# A minibinder at the surface of a bacterial ferredoxin

The starting design is a 94-residue minibinder that rests two helices and a loop against its target, a bacterial ferredoxin.

Target sequence: MSRTVTLAAALTIDIDACIGCEACVEECPEVFTMGPGGLAQVYNPEGADEAKIEEAIDICPVNCIIWEH

Starting design: SGPSAAERLQAAIAEILQFLFKGIRENPELEEFQELMRKLYLAALRERGKKKLSADDLEDLFERYERDAERLGEERAREIVREARRRLREAKRQ

Modelled complex:
């Protein structure tokens, strides 16, 4: 399996904070999907520009979508 | 420079939502109430045609949560929602 990823920042979701609202998936379905338990997950972190990903981050009401450096 | 007043309000709202949903989730007997809260949140977004609820929208939503907790006899949920409502009012004042 490939481990070639962008090393500048890793996109993560704090599933303990996620409320399952689906807003990020509606905004950026190229990157986010609904996972088990009705919580969002990152399935394709390279699926959209950082600008579009940041729009999805901004729409999250609980700020559970985090760039980790 | 630093975060704007609007950005600080959004951060406070996020903390309040996390407090509310974590508080409910820590009570396993309230699993169905948690699902109700999530469904109502999504319904509120769709009804308003918004991608994010304002503080005023959340006041209406939290009032609905409290009414539903009372109707269902979920006393612990009602207490947690009432505290979230108090915190939201405080955040709006700052």

On binder helix 1, A14, L17 and F21 lie against the target's hydrophobic V62, P61 and I19, respectively. On helix 2, R38 meets target G20, Y41 covers target C21 and P61, L42 touches target E22, and R46 forms a salt bridge with target E26. In the binder's loop, K51 pairs with target E27 and leans on target I59, while K52 hydrogen-bonds to the backbone of target D58.

The structures and binding effects described here are computed, so they are plausible estimates rather than measurements. Each step mutates the best design so far, and every mutation is in the binder.

## Helix 1 and the patch around target I19 and V62

What does L17→F + Q18→M + R46→G do?

Predicted binding is about unchanged, so the starting design stays. Where L17 touches target P61, the larger phenylalanine also reaches I19 and V62, and methionine settles against target A17 and V62, which Q18 only grazes. Glycine gives up the salt bridge to target E26. The gains and the loss may cancel.

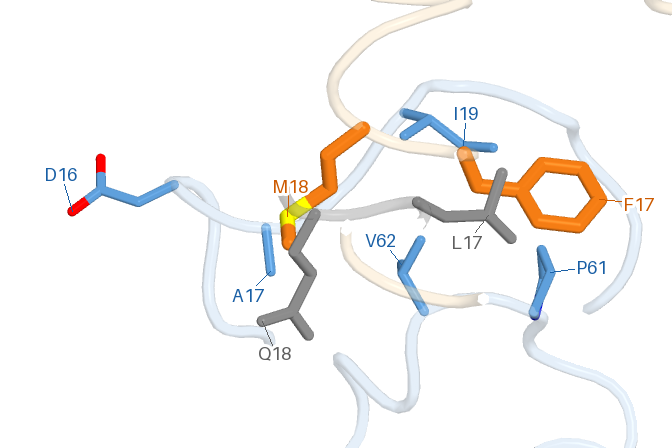
Q18→M and L17→F near target A17, I19, P61 and V62, with old side chains in gray, new ones in orange and target residues in blue. These views use one predicted model apiece and draw its polar contacts as dashes; only those that persist from model to model count as bonds in the text.

How does F21→Y + E74→L fare?

It performs about level with the start in silico and is not kept. Either ring at position 21 lies against target I19, and position 74 has no lasting contact with the target in either form.

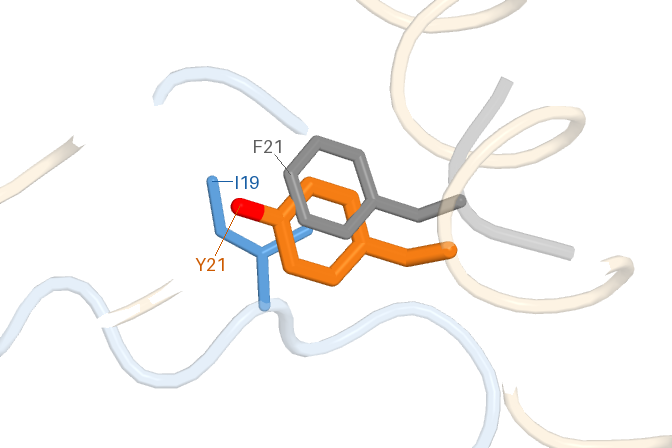
F21→Y beside target I19.

What happens with Q18→W + R25→H + K51→I?

This step is predicted to impair binding severely and is dropped. Beforehand, Q18 brushes target A17 and V62, R25 brushes target C18, and K51 pairs with target E27. The variant cannot be placed reliably, so its contacts are unknown. Tryptophan's bulk or the loss of positive charge could be responsible.

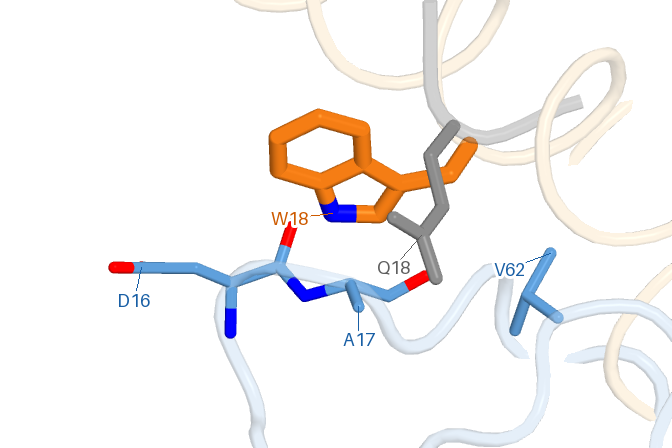
Q18→W laid onto the earlier design's pose, near target D16, A17 and V62.

## Helix 2 and its neighbors

What comes of Q34→W + D68→A?

The pair outperforms the start in silico and becomes the best design so far. Q34 has no stable contact, whereas tryptophan spreads its broad ring over target I19, G38 and L39. Binder R25 also gains a hydrogen bond to the backbone of target C18. Position 68 stays out of the interface, so the new hydrophobic packing is the likelier cause, although neither mutation is tested alone.

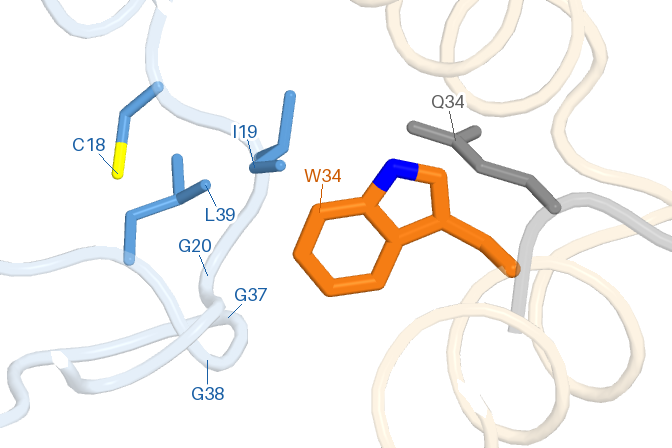
Q34→W with target I19, G38, L39 and their neighbors.

How does the design respond to L17→A + K52→F?

The combination is computed to be highly unfavorable and is set aside. In the best design so far, L17 touches target V62 and K52 bonds to the backbone of target D58. No dependable pose emerges for the variant. Alanine has much less reach than leucine, and a phenylalanine side chain cannot donate that hydrogen bond, so either may contribute.

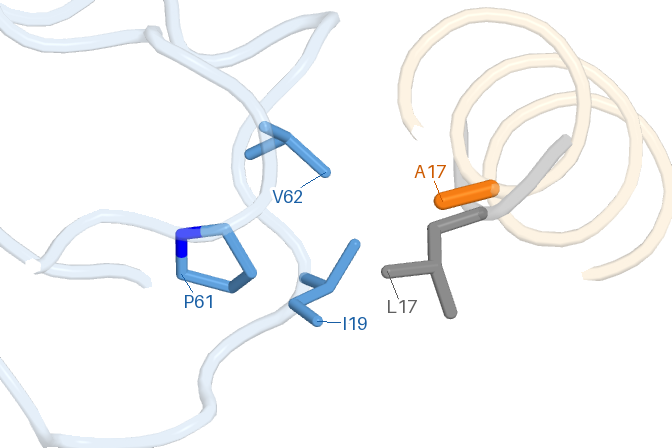
L17→A superimposed on the earlier design's pose, with target I19, P61 and V62.

What is the effect of Q18→L + L42→F?

The variant underperforms by a wide margin in silico. By now Q18 lies against target A17 and V62 and hydrogen-bonds to the V62 backbone, while leucine keeps only the A17 contact. Phenylalanine adds target G20 to the C21 and E22 that L42 touches. Elsewhere, binder A14 leaves target V62 and binder R25 loses a bond to the backbone of target D16. A looser helix 1 seems to outweigh the added packing.

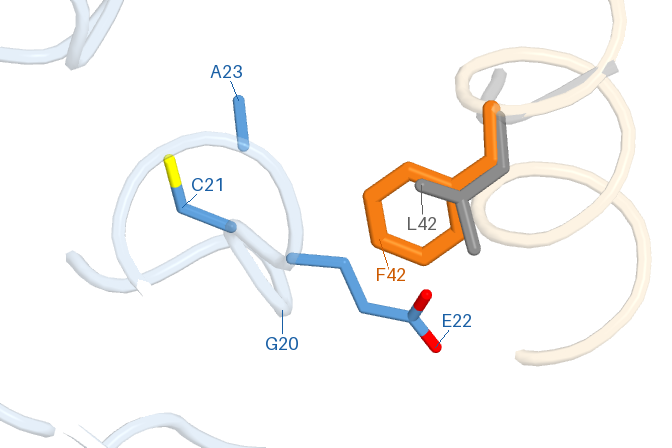
L42→F beside target G20, C21, E22 and A23.

What about R46→Y + K51→F?

Together they are predicted to impair binding. The salt bridges to target E26 and E27 disappear: tyrosine finds no lasting partner, and phenylalanine retains only the contact with target I59. This acidic edge of the target appears to suit positive charges better than aromatic rings.

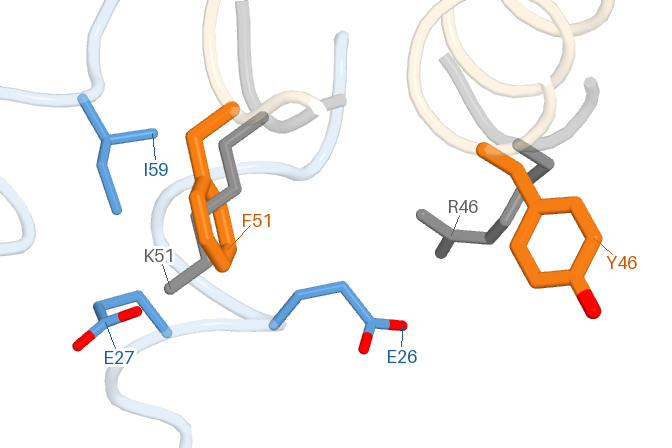
K51→F and R46→Y with target E26, E27 and I59.

Where does L17→A + R38→M lead?

It is computed to be strongly unfavorable. Before the change, L17 touches target V62, and R38 lies on target G20 and pairs with target E22. Afterward, the binder's placement is uncertain. Uncharged methionine cannot form that salt bridge. Both steps containing L17→A fare very poorly, which suggests that position 17 needs bulk, though neither isolates it.

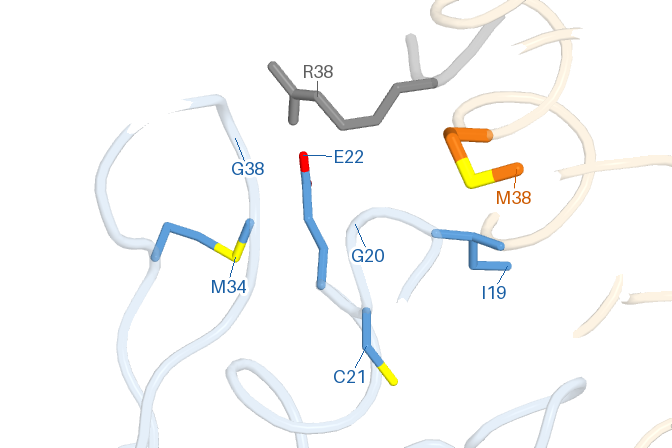
R38→M among target I19, G20, C21, E22 and G38.

How does Q18→T + W34→Y compare?

It underperforms in silico, so Q18 and W34 stay. The shorter threonine touches target A17 but loses both packing and hydrogen bonding with target V62. Tyrosine bonds to the backbone of target I19, in place of tryptophan's packing across target I19, G38 and L39. That new bond apparently does not repay the combined losses.

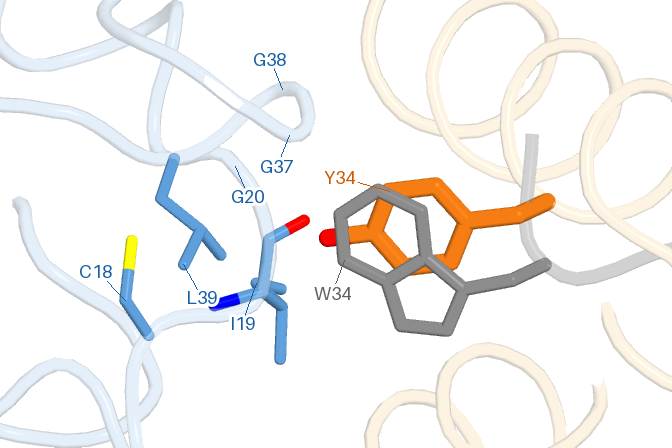
W34→Y with target I19, G38, L39 and nearby residues.

## Binder position 21 and the margins of the interface

What follows from F21→Y + G23→Q + E74→L?

This set is computed to be unfavorable and is discarded. Position 21 still rests on target I19, and positions 23 and 74 remain outside the interface. Binder R38 gains a bond to the backbone of target G38, but binder R25 loses its bonds to the backbone of target D16 and C18. Since the other two mutations are neutral together in the starting design, G23→Q may be disturbing helix 1, though the background differs.

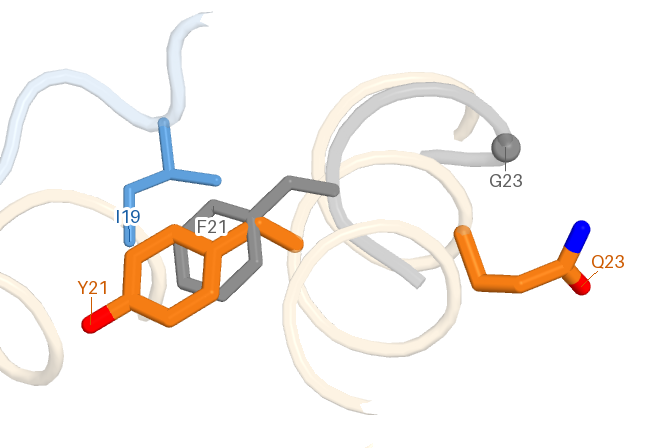
F21→Y and G23→Q, shown with target I19.

And F21→Y + L40→N + R64→E?

This set is computed to be favorable, and all three mutations enter the best design so far. Tyrosine lies on target I19 just as phenylalanine does, while positions 40 and 64 have no persistent target contact before or after. The contacts do not explain the gain.

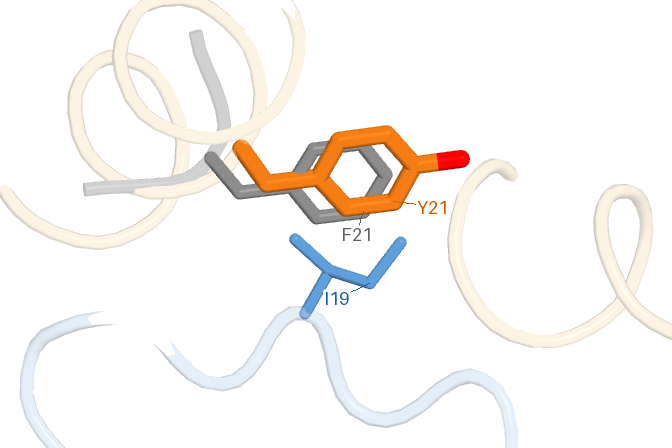
F21→Y next to target I19.

What does A44→S + L45→A change?

It is predicted to improve binding, and both mutations are carried forward. L45 only skims target A23, and neither A44 nor the new residues engage the target steadily. However, binder L42 now reaches target A23, and binder K52 gains packing against target I59. A smaller residue at 45 may let its neighbors settle closer, but its effect cannot be separated from the serine's.

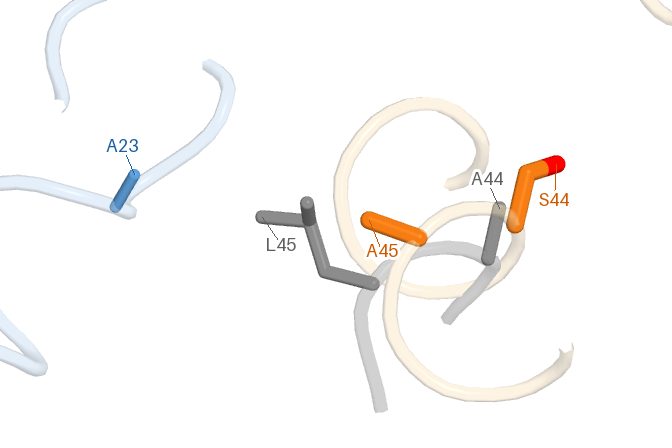
L45→A and A44→S, shown with target A23.

## The loop and the polar side chains of the helices

How does Q18→M + K52→T turn out?

In silico, it greatly underperforms the best design so far. Methionine preserves the packing on target A17 and V62, and threonine touches target I59 and P61, but the hydrogen bonds to the backbone of target V62 and D58 are gone. Packing seems a poor substitute. Q18→M also appears in a neutral step from the starting design, where Q18 has no such bond to lose.

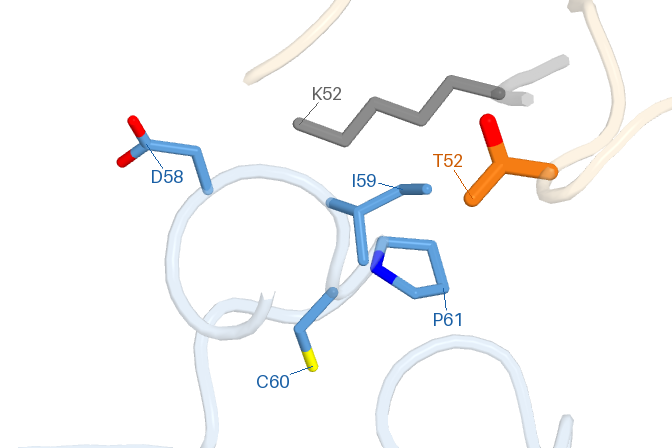
K52→T beside target D58, I59, C60 and P61.

What results from R38→K + K52→H?

The pair is predicted to impair binding sharply. R38 bonds to the backbone of target G20, lies against target G20 and G38, and pairs with target E22, whereas lysine merely grazes target G20 and C21. Histidine keeps the bond to target D58 but loses target I59. Binder A14's contact and Q18's bond with target V62 also vanish, as does binder W34's contact with target L39. Arginine's flat, hydrogen-bonding tip probably supplies more than charge alone.

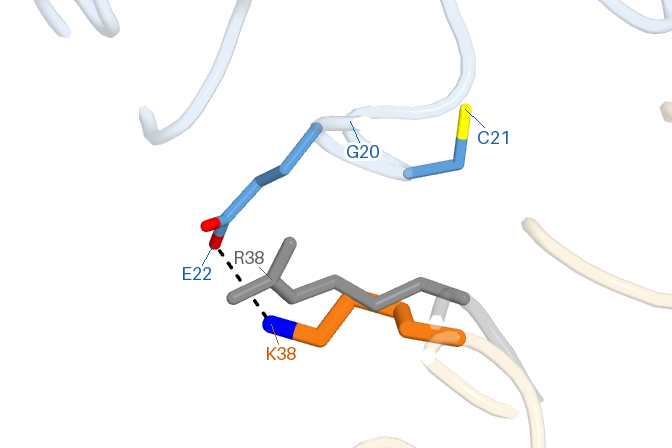
R38→K near target G20, C21 and E22, with the old binder laid onto the new pose.

How does the binder take R25→M + Y41→S?

The step is computed to be very unfavorable. Beforehand, R25 rests on target L39 and Y41 spans target I19, C21 and P61. The variant has no trustworthy pose. Serine is too small to fill the ring's place, a plausible cause, although the loss of arginine may matter too.

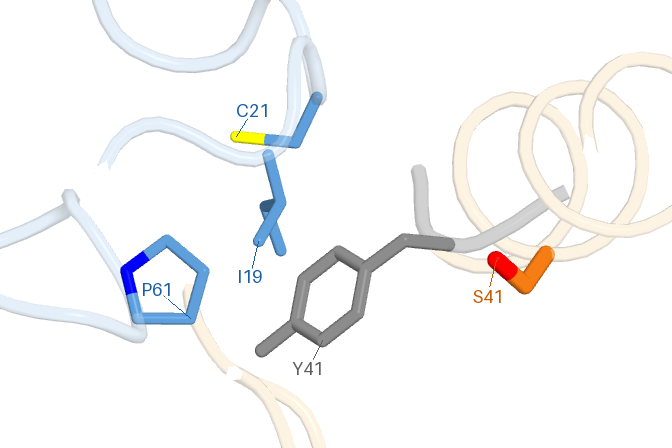
Y41→S overlaid on the earlier design's pose, with target I19, C21 and P61.

What does Q18→A + Y21→F bring?

It underperforms heavily in silico and is not kept. Alanine hardly reaches target A17 and V62 and cannot make glutamine's hydrogen bond, while phenylalanine still meets target I19. The binder shifts: its R38 gains target C21 and its K52 bonds to target N63, but its L17 leaves target V62, and its R25 and W34 leave target L39. Losing Q18 as an anchor may explain the shift, though the reversal at 21 could contribute.

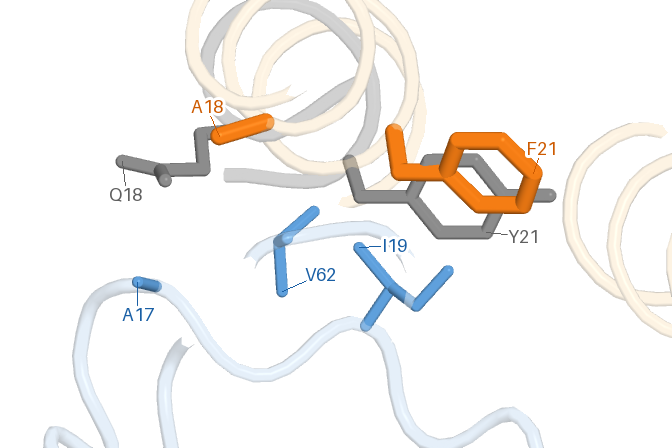
Q18→A and Y21→F with target A17, I19 and V62.

## The whole interface

The best design overall carries F21→Y + Q34→W + L40→N + A44→S + L45→A + R64→E + D68→A. It far outperforms the start in silico, and its interface is predicted with confidence.

Final design: SGPSAAERLQAAIAEILQFLYKGIRENPELEEFWELMRKNYLASARERGKKKLSADDLEDLFEEYERAAERLGEERAREIVREARRRLREAKRQ

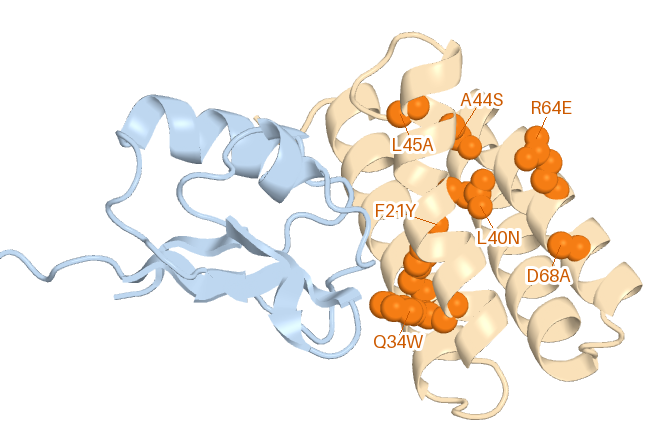
The final complex, with the target in pale blue, the binder in pale orange and side chains that differ from the start as orange spheres.

What does this target want from a binder?

Because the mutations come in groups, the preferences at single positions are inferences. The predictions favor a hydrophobic center, with binder A14 and L17 against the target's P61–V62 patch and aromatic rings at binder positions 21, 34 and 41 around target I19. Tryptophan at 34 extends this cover to target L39, alongside binder R25. Leucine at 42, with a small residue nearby at 45, suits target E22 and A23.

Around that center, they favor polar side chains that reach the target's backbone: binder Q18 to target V62, R38 to target G20, and K52 to target D58. Positive charges at binder positions 38, 46 and 51 complement target E22, E26 and E27.

They disfavor combinations that shrink binder L17 or Y41, replace Q18 or R38 even with similar residues once their hydrogen bonds are in place, or exchange the salt bridges at the rim for aromatic bulk.